Mutations in an antibody Fv directed at an alpha-galactosidase lectin domain

The target was the ricin B-type lectin domain of probable alpha-galactosidase A from Aspergillus niger.

Target sequence (residues cited without a prefix): CSSVVPTGLVFNTASGNCLTAASNSSVAFQSCNGETSQIWQVTLSGVIRPVSQTTQCLAADGNSVKLQACDSTDSDGQNWTYAVTGNLKNAKTDGCLTEGSVQMKSCLYERDGQVFGLPSGVQLS

Starting Fv (heavy chain H: and light chain L:, each numbered sequentially): VH: EVQLVQSGAELKKPGESLKISCKASGYTSTFFWMVWVRQMPGEGLEWMGSIFLSSSKTRYSLSFEGRVTFSVDKSTTTAYLQWSSLKVSDSAIYYCARLDVKKVQELNLDPWGQGTLVTVSS VL: DIVMTQSPSSLSASVGDRVTITCRASQSVIYYLNWYQQKPGKAPKVLIYAVSNLESGIPSRFSGSGSGSHFTLTISSLQPEDFATYYCQEIFFPPSLTFGQGTKVEIK

Modelled complex:
Amino acid sequence: CSSVVPTGLVFNTASGNCLTAASNSSVAFQSCNGETSQIWQVTLSGVIRPVSQTTQCLAADGNSVKLQACDSTDSDGQNWTYAVTGNLKNAKTDGCLTEGSVQMKSCLYERDGQVFGLPSGVQLS
Amino acid sequence: EVQLVQSGAELKKPGESLKISCKASGYTSTFFWMVWVRQMPGEGLEWMGSIFLSSSKTRYSLSFEGRVTFSVDKSTTTAYLQWSSLKVSDSAIYYCARLDVKKVQELNLDPWGQGTLVTVSS
Amino acid sequence: DIVMTQSPSSLSASVGDRVTITCRASQSVIYYLNWYQQKPGKAPKVLIYAVSNLESGIPSRFSGSGSGSHFTLTISSLQPEDFATYYCQEIFFPPSLTFGQGTKVEIK
Repeated sequence: CSSVVPTGLVFNTASGNCLTAASNSSVAFQSCNGETSQIWQVTLSGVIRPVSQTTQCLAADGNSVKLQACDSTDSDGQNWTYAVTGNLKNAKTDGCLTEGSVQMKSCLYERDGQVFGLPSGVQLS
Repeated sequence: EVQLVQSGAELKKPGESLKISCKASGYTSTFFWMVWVRQMPGEGLEWMGSIFLSSSKTRYSLSFEGRVTFSVDKSTTTAYLQWSSLKVSDSAIYYCARLDVKKVQELNLDPWGQGTLVTVSS
Repeated sequence: DIVMTQSPSSLSASVGDRVTITCRASQSVIYYLNWYQQKPGKAPKVLIYAVSNLESGIPSRFSGSGSGSHFTLTISSLQPEDFATYYCQEIFFPPSLTFGQGTKVEIK
């Protein structure tokens, strides 16, 4: 069976800000504007990529979060799990995406910067 | 089960202040947006703005920014909508509704309060 | 700001009729689109979220379809309790949102 890749916003539920891809491979949370730099695909394998740069994947590198060329080897931090609590956890760092300077921190329940809305159809773990 | 209970109907004169309330019960978390919606007589639904209960962060509709103030009391899980100086044109039914951001794939307004009728007449 | 336009503004129908209401957004909202029902003197209630998903307890005669900027609510066989006003509502930029102007479904 084919399925549609879940596509839509990744937004901080407490701030109302949207994950935004920049052309310099950086990411930030900014006011939502509906442009393709704020529309993301989230695959069943846990890859997150902006529709504006579909060869770039969201990656954790230590405490940093940025876009990197998509790499099917799992060791570079491009695999994400979406928890029922709304946390977005990285497989490599075992930490959670956090708004602010956009970084990885330990996962906390109902923390303002760590609970995200993801596109319809994304699997919860 | 979450219920939203709003304060009772108000009869006011132009120029008076008013603060109406919306209390959430049956829910222990303040991690949600409370949404305020106006419905003028015979008219449709109009989003006024939203307030996040745990942080008091607000988002106002452009039409209502500067015209109303939202506030919260976290200890009672109550949101407030207030006017400093009512106009006759503020006569309407005012609803609160919950936007539960932990149901991130089901973003909608559920539940709704029963509404507060505000009548402003000279 | 996103403008939501429903059509028709009102319609008359008989019990058993198929009823179709459309909603147009001034820009794409992808699938961030909900439908609400409001009966006189009552608060609105959600029928459908994310275009086509029925809320728990809503009869299967209600269905939603569409994507992008064009959406449809269909009642396959109108029942007496379905005479109400229906609103579409976008939530593309939460917690901001916009309602359509409403469609009143009246008894013929």

All structures and effects on binding reported here were predicted computationally, and none was measured in a laboratory.

Design 1. With H:F31W/H:F52L/L:Y31F in place, predicted binding was weaker than for the starting Fv, the initial template. In that template, H:F31 lay against A14, E110, R111, D112 and V115, H:F52 touched A14, and L:Y31 hydrogen-bonded to the backbone of T7 and S120. The variant could not be placed reliably, so loss of the tyrosine hydroxyl was only one possible cause.

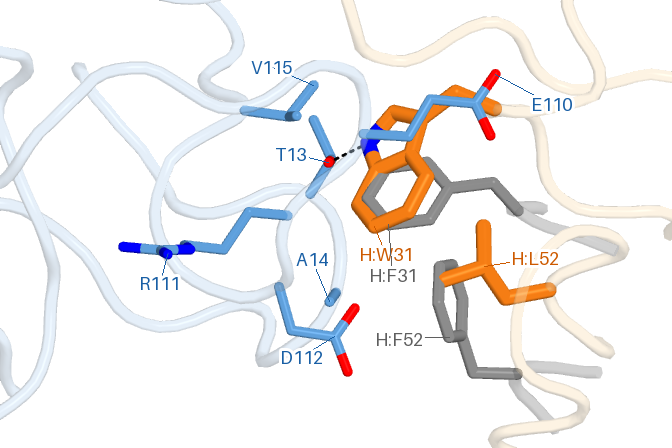
H:F31W/H:F52L near A14, E110, R111, D112 and V115, with old side chains in gray, new ones in orange and target residues in blue. Dashes in these pictures mark polar contacts in a single prediction; the text goes by what most predictions agree on, which may be fewer bonds.

Design 2. The variant assessed here was H:S29K/H:F52I/L:I30F, and its computed binding was weaker than the template's. The mutations replaced a serine hydrogen-bonded to E110, removed the ring beside A14 and enlarged the side chain against I39. Lysine could in principle pair with E110, but no dependable pose emerged to show this. The template was kept.

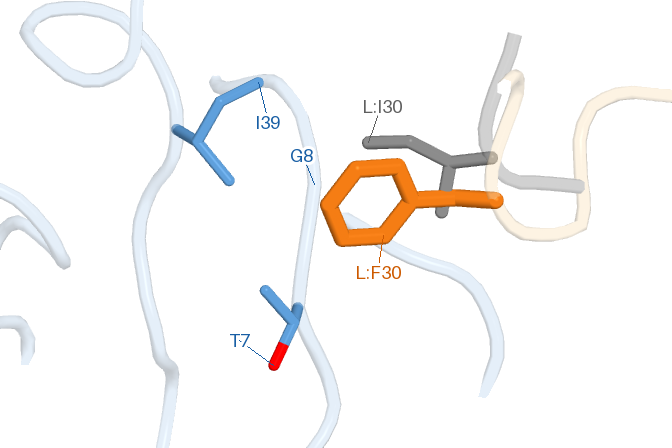
L:I30F with target residues T7, G8 and I39.

Design 3. Variant H:F31L/L:Y31L/L:F92K was modelled as a compromised binder and was dropped. It removed aromatic rings from separate parts of the interface and put a charge where L:F92 had met L9 and G34. Poorer nonpolar contact was a plausible cause, although the new binding geometry was uncertain.

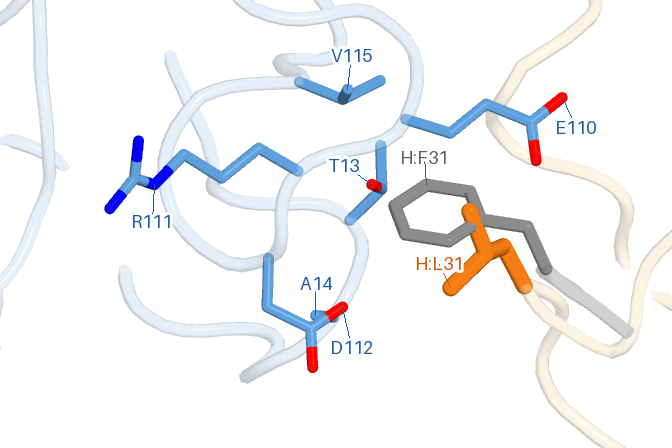
H:F31L beside A14, E110, R111, D112 and V115.

Design 4. In the prediction, H:F32Y/H:K102W/H:K103A was favorable to binding, and the variant became the template. H:K102 had formed a salt bridge with E110, whereas the tryptophan only grazed Y82. Neither H:32 nor H:103 held a steady target contact before or after, and contacts elsewhere with S15, P119 and G34 were lost. These changes did not explain the gain.

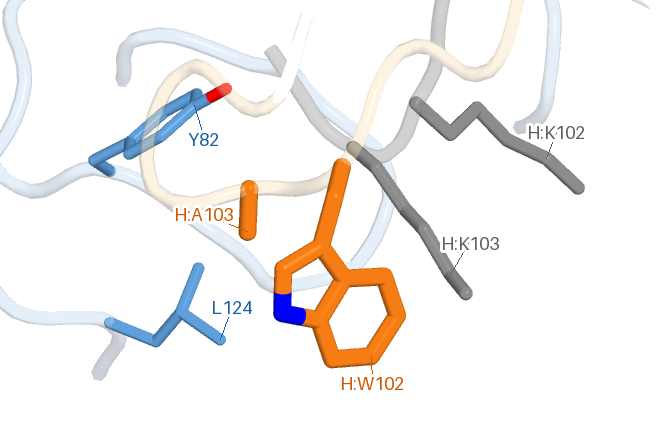
H:K102W/H:K103A near Y82 and L124, with the old binder overlaid on the new pose.

Design 5. H:A103F/L:F92Y/L:F93L was predicted to impair binding severely and was discarded. H:A103 had made no lasting contact, while L:F92 had rested on L9 and G34, and L:F93 on C32 and N33. Without a reliable pose, the effects of added bulk, a new hydroxyl and a lost ring could not be distinguished.

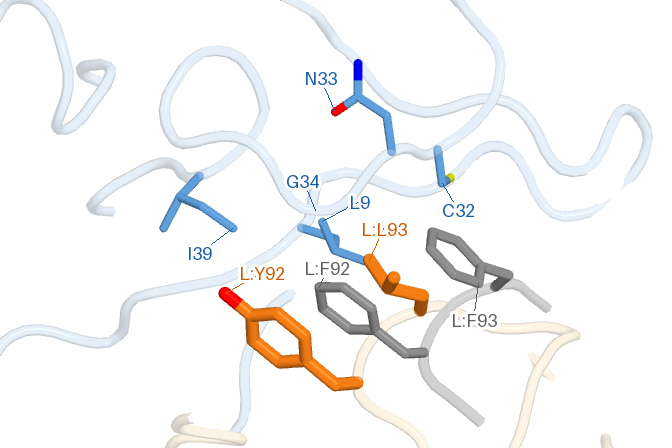
L:F92Y/L:F93L with L9, C32, N33, G34 and I39.

Design 6. With H:F31Y/H:D100S/L:I30F in place, predicted binding was stronger than for the template, and all three mutations were carried forward. H:Y31 kept A14, E110 and V115 but lost R111 and D112, and H:100 still had no steady contact. L:F30 reached T7 and G8 as well as I39. Elsewhere, H:V104 gained L124, L:F92 gained I39 and L:F93 regained G34. Broader light-chain packing may have helped, although L:I30F had also been part of the weaker design 2.

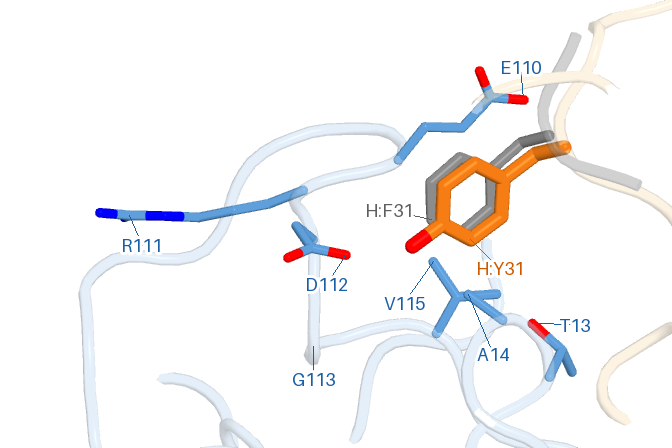
H:F31Y near A14, E110, R111, D112 and V115.

Design 7. For H:Y31I/H:F52I/L:N53F, computed binding was far weaker than that of the template, which was retained. Branched aliphatic side chains replaced both rings beside A14, and phenylalanine replaced an asparagine that had brushed S120. The surface around A14 may suit flat rings, but no trustworthy complex was obtained to confirm this.

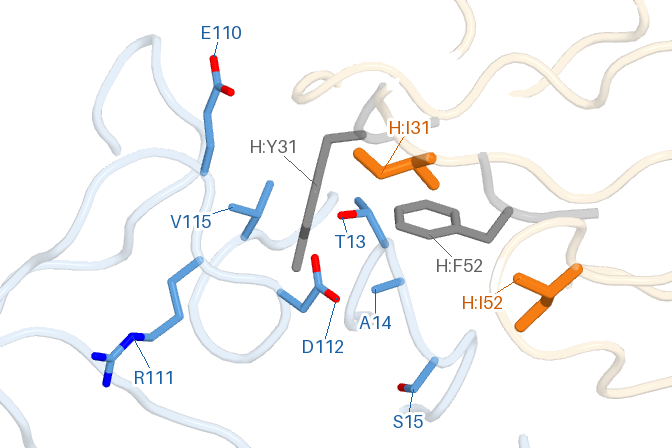
H:Y31I/H:F52I with T13, A14, S15, E110 and V115.

Design 8. Variant H:L107I behaved in the model as a poorer binder and was not kept. Isoleucine still contacted F11, but nearby H:Q105 lost its contacts with G117 and L118, including a hydrogen bond to the L118 backbone. Branching closer to the main chain may have disturbed the CDR-H3 loop.

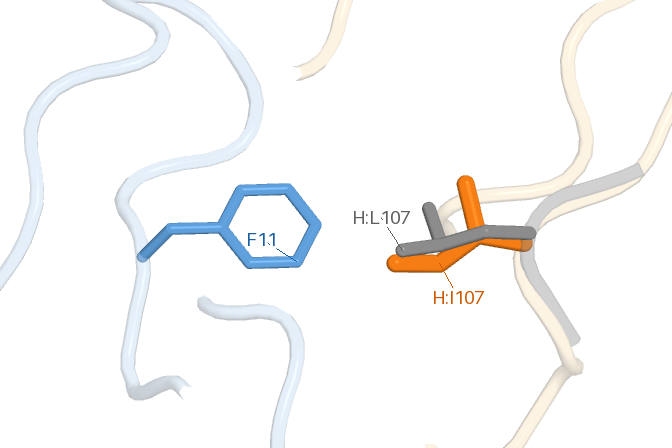
H:L107I beside target residue F11.

Design 9. Placed in the template, H:F52Y/L:Y31R/L:F93W was predicted to be highly unfavorable to binding and was rejected. A flexible, charged arginine replaced the tyrosine bonded to T7 and S120, a larger ring replaced the one against C32, N33 and G34, and a hydroxyl was added near A14. The pose was unresolved, leaving the cause open.

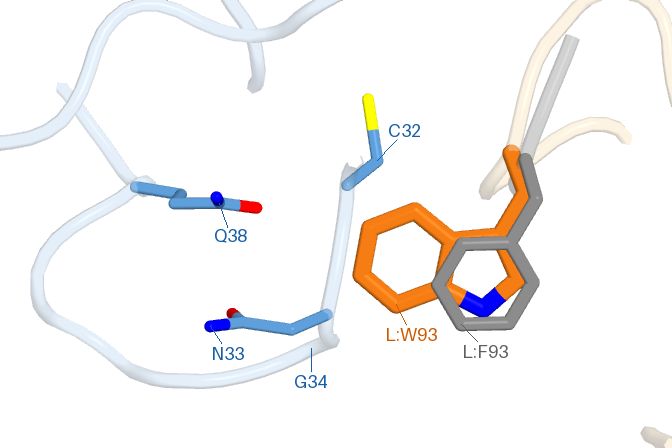
L:F93W with C32, N33, G34 and Q38.

Design 10. L:P94Y was predicted to improve binding greatly and entered the template. Proline had touched only F11, whereas tyrosine lay against F11, T13 and G16 and hydrogen-bonded to the T13 backbone. Neighboring L:P95 gained G16. H:Q105 gained a bond to the V122 backbone but left G117, H:K57 exchanged its S15 hydrogen bond for packing, and H:V104 lost L124. The tyrosine probably covered surface beyond proline's reach while satisfying a backbone polar group.

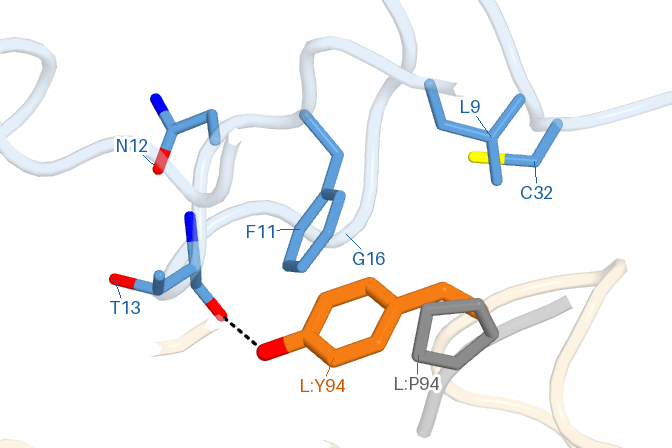
L:P94Y near F11, N12, T13 and G16.

Design 11. With H:F52Y/H:K57N/H:V104D in place, modelled binding was weaker, and the template stood. H:Y52 reached T13 as well as A14, and H:N57 traded contact with S15 for a hydrogen bond to the A14 backbone. However, H:D104 lost the valine's light contacts with Y82, G117 and L118, H:S29 lost its bond to E110, and H:Y31 left A14 and V115. These losses apparently outweighed the gains.

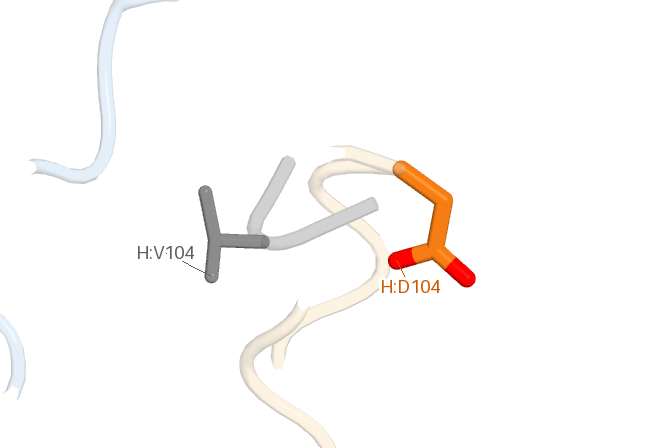
H:V104D with the old binder overlaid on the new pose and no target residue close enough to be drawn.

Design 12. The next variant was H:V104I/L:F92K/L:Y94P, whose predicted binding fell far below the template's, so it was set aside. It enlarged a marginal valine, put lysine where a ring had met L9, G34 and I39, and undid design 10. No convincing pose was found, but the reversion alone could plausibly account for much of the loss.

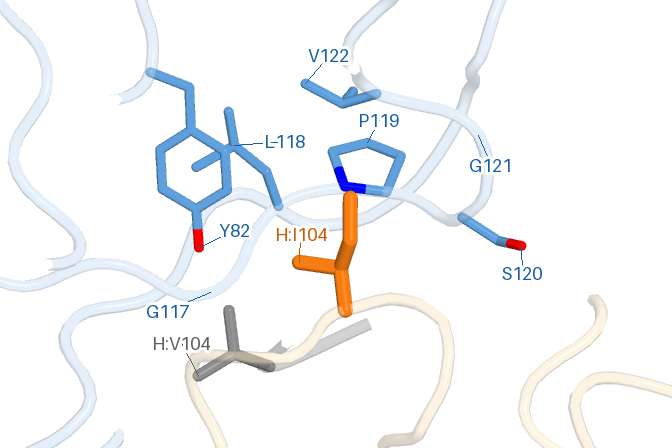
H:V104I with Y82 and the target stretch from G117 to V122.

Design 13. Variant L:Y94V was modelled as a severely compromised binder, and the tyrosine stayed. Like proline, valine contacted only F11, giving up T13, G16 and the backbone hydrogen bond. Other residues lost contacts with S15, G34 and I39 and gained them with C32 and L118. This suggested that a small hydrophobic side chain at L:94 could not substitute for tyrosine's reach and hydroxyl.

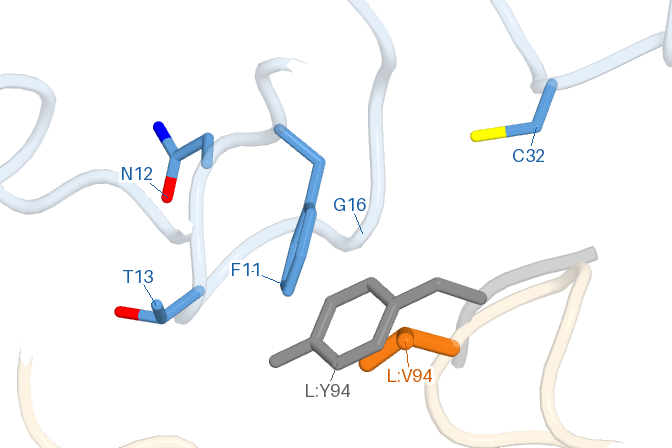
L:Y94V beside F11, N12, T13 and G16.

Design 14. In the prediction, L:F30T/L:Y31F/L:Y32F was strongly unfavorable to binding, and it was not adopted. The pose shifted: L:30 moved from T7 and I39 to G34, and L:31 from T7 and S120 to L9, G34 and I39. L:F32 kept L9 and added C32. The tyrosines' bonds to the backbone of T7, S120 and L9 disappeared, as did that of H:Q105 to V122. The hydroxyls may have held CDR-L1 in register, although their role was not separated from that of the L:F30 ring.

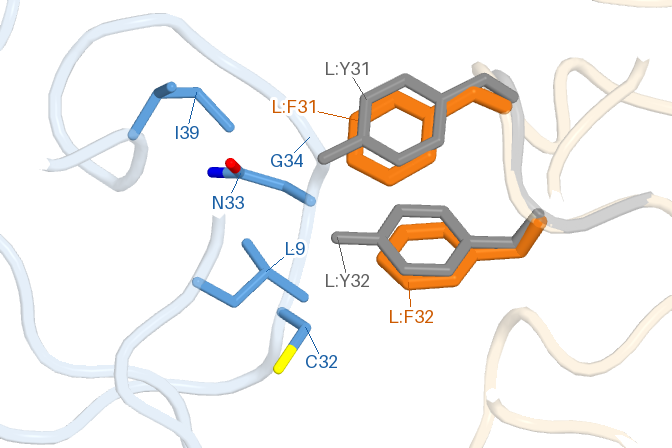
L:Y31F/L:Y32F near L9, C32, G34 and I39, with the old binder overlaid on the new pose.

Design 15. H:Y31F made essentially no difference to predicted binding, and the template kept tyrosine. Phenylalanine retained A14, E110 and V115 and recovered R111 and D112. The hydroxyl thus seemed dispensable, suggesting that the gain in design 6 came from H:D100S, L:I30F or both.

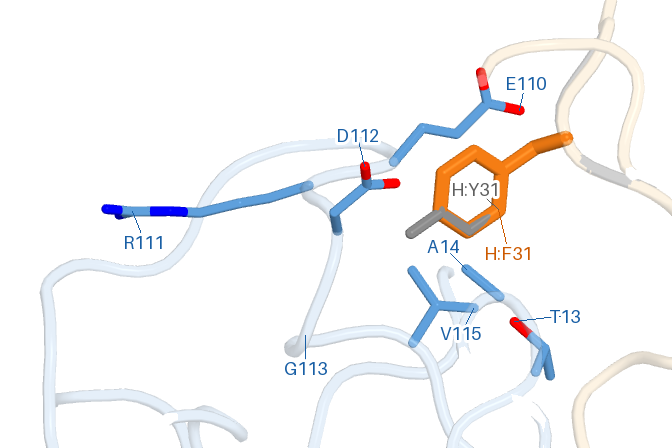
H:Y31F with A14, E110, R111, D112 and V115.

Design 16. With H:W33M/H:V104I/H:Q105E in place, computed binding was far weaker than for the template, which remained unchanged. H:W33 had hydrogen-bonded to the T13 backbone, whereas methionine only skimmed that residue. H:Q105 had touched S120 and bonded to the V122 backbone, but glutamate held no contact, perhaps because its charged side chain cannot donate a hydrogen bond. H:I104 reached L124, yet the pose moved and contacts with E110, A14 and S15 were lost.

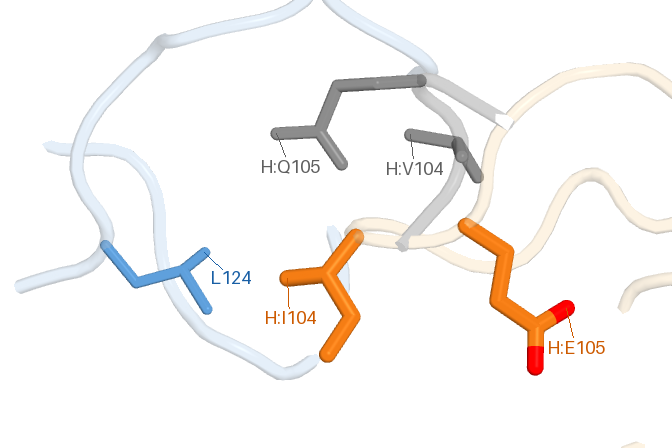
H:V104I/H:Q105E near L124, with the old binder overlaid on the new pose.

Design 10 was the best overall, with a confidently modelled interface and far stronger predicted binding than the starting Fv. It carried H:F31Y/H:F32Y/H:D100S/H:K102W/H:K103A and L:I30F/L:P94Y.

Final sequence: VH: EVQLVQSGAELKKPGESLKISCKASGYTSTYYWMVWVRQMPGEGLEWMGSIFLSSSKTRYSLSFEGRVTFSVDKSTTTAYLQWSSLKVSDSAIYYCARLSVWAVQELNLDPWGQGTLVTVSS VL: DIVMTQSPSSLSASVGDRVTITCRASQSVFYYLNWYQQKPGKAPKVLIYAVSNLESGIPSRFSGSGSGSHFTLTISSLQPEDFATYYCQEIFFYPSLTFGQGTKVEIK

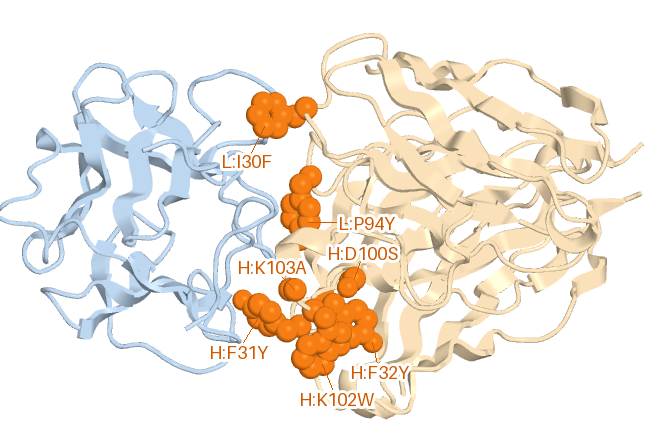
The final complex, with the target in pale blue, the binder in pale orange and side chains that differ from the start as orange spheres.

The predictions favored aromatic side chains against the target's loops, combined with hydrogen bonds to its backbone. The clearest preference was for tyrosine at L:94, spanning F11, T13 and G16. Leucine was preferred to isoleucine at H:107 against F11, while phenylalanine and tyrosine served about equally at H:31. Less directly, combined mutations supported keeping the backbone-bonding L:Y31, L:Y32, H:W33 and H:Q105, along with phenylalanines at H:52, L:30, L:92 and L:93. The predictions disfavored proline or valine at L:94, and also combinations that stripped those hydrogen-bonding groups or introduced charge at H:29, H:104, H:105, L:31 or L:92.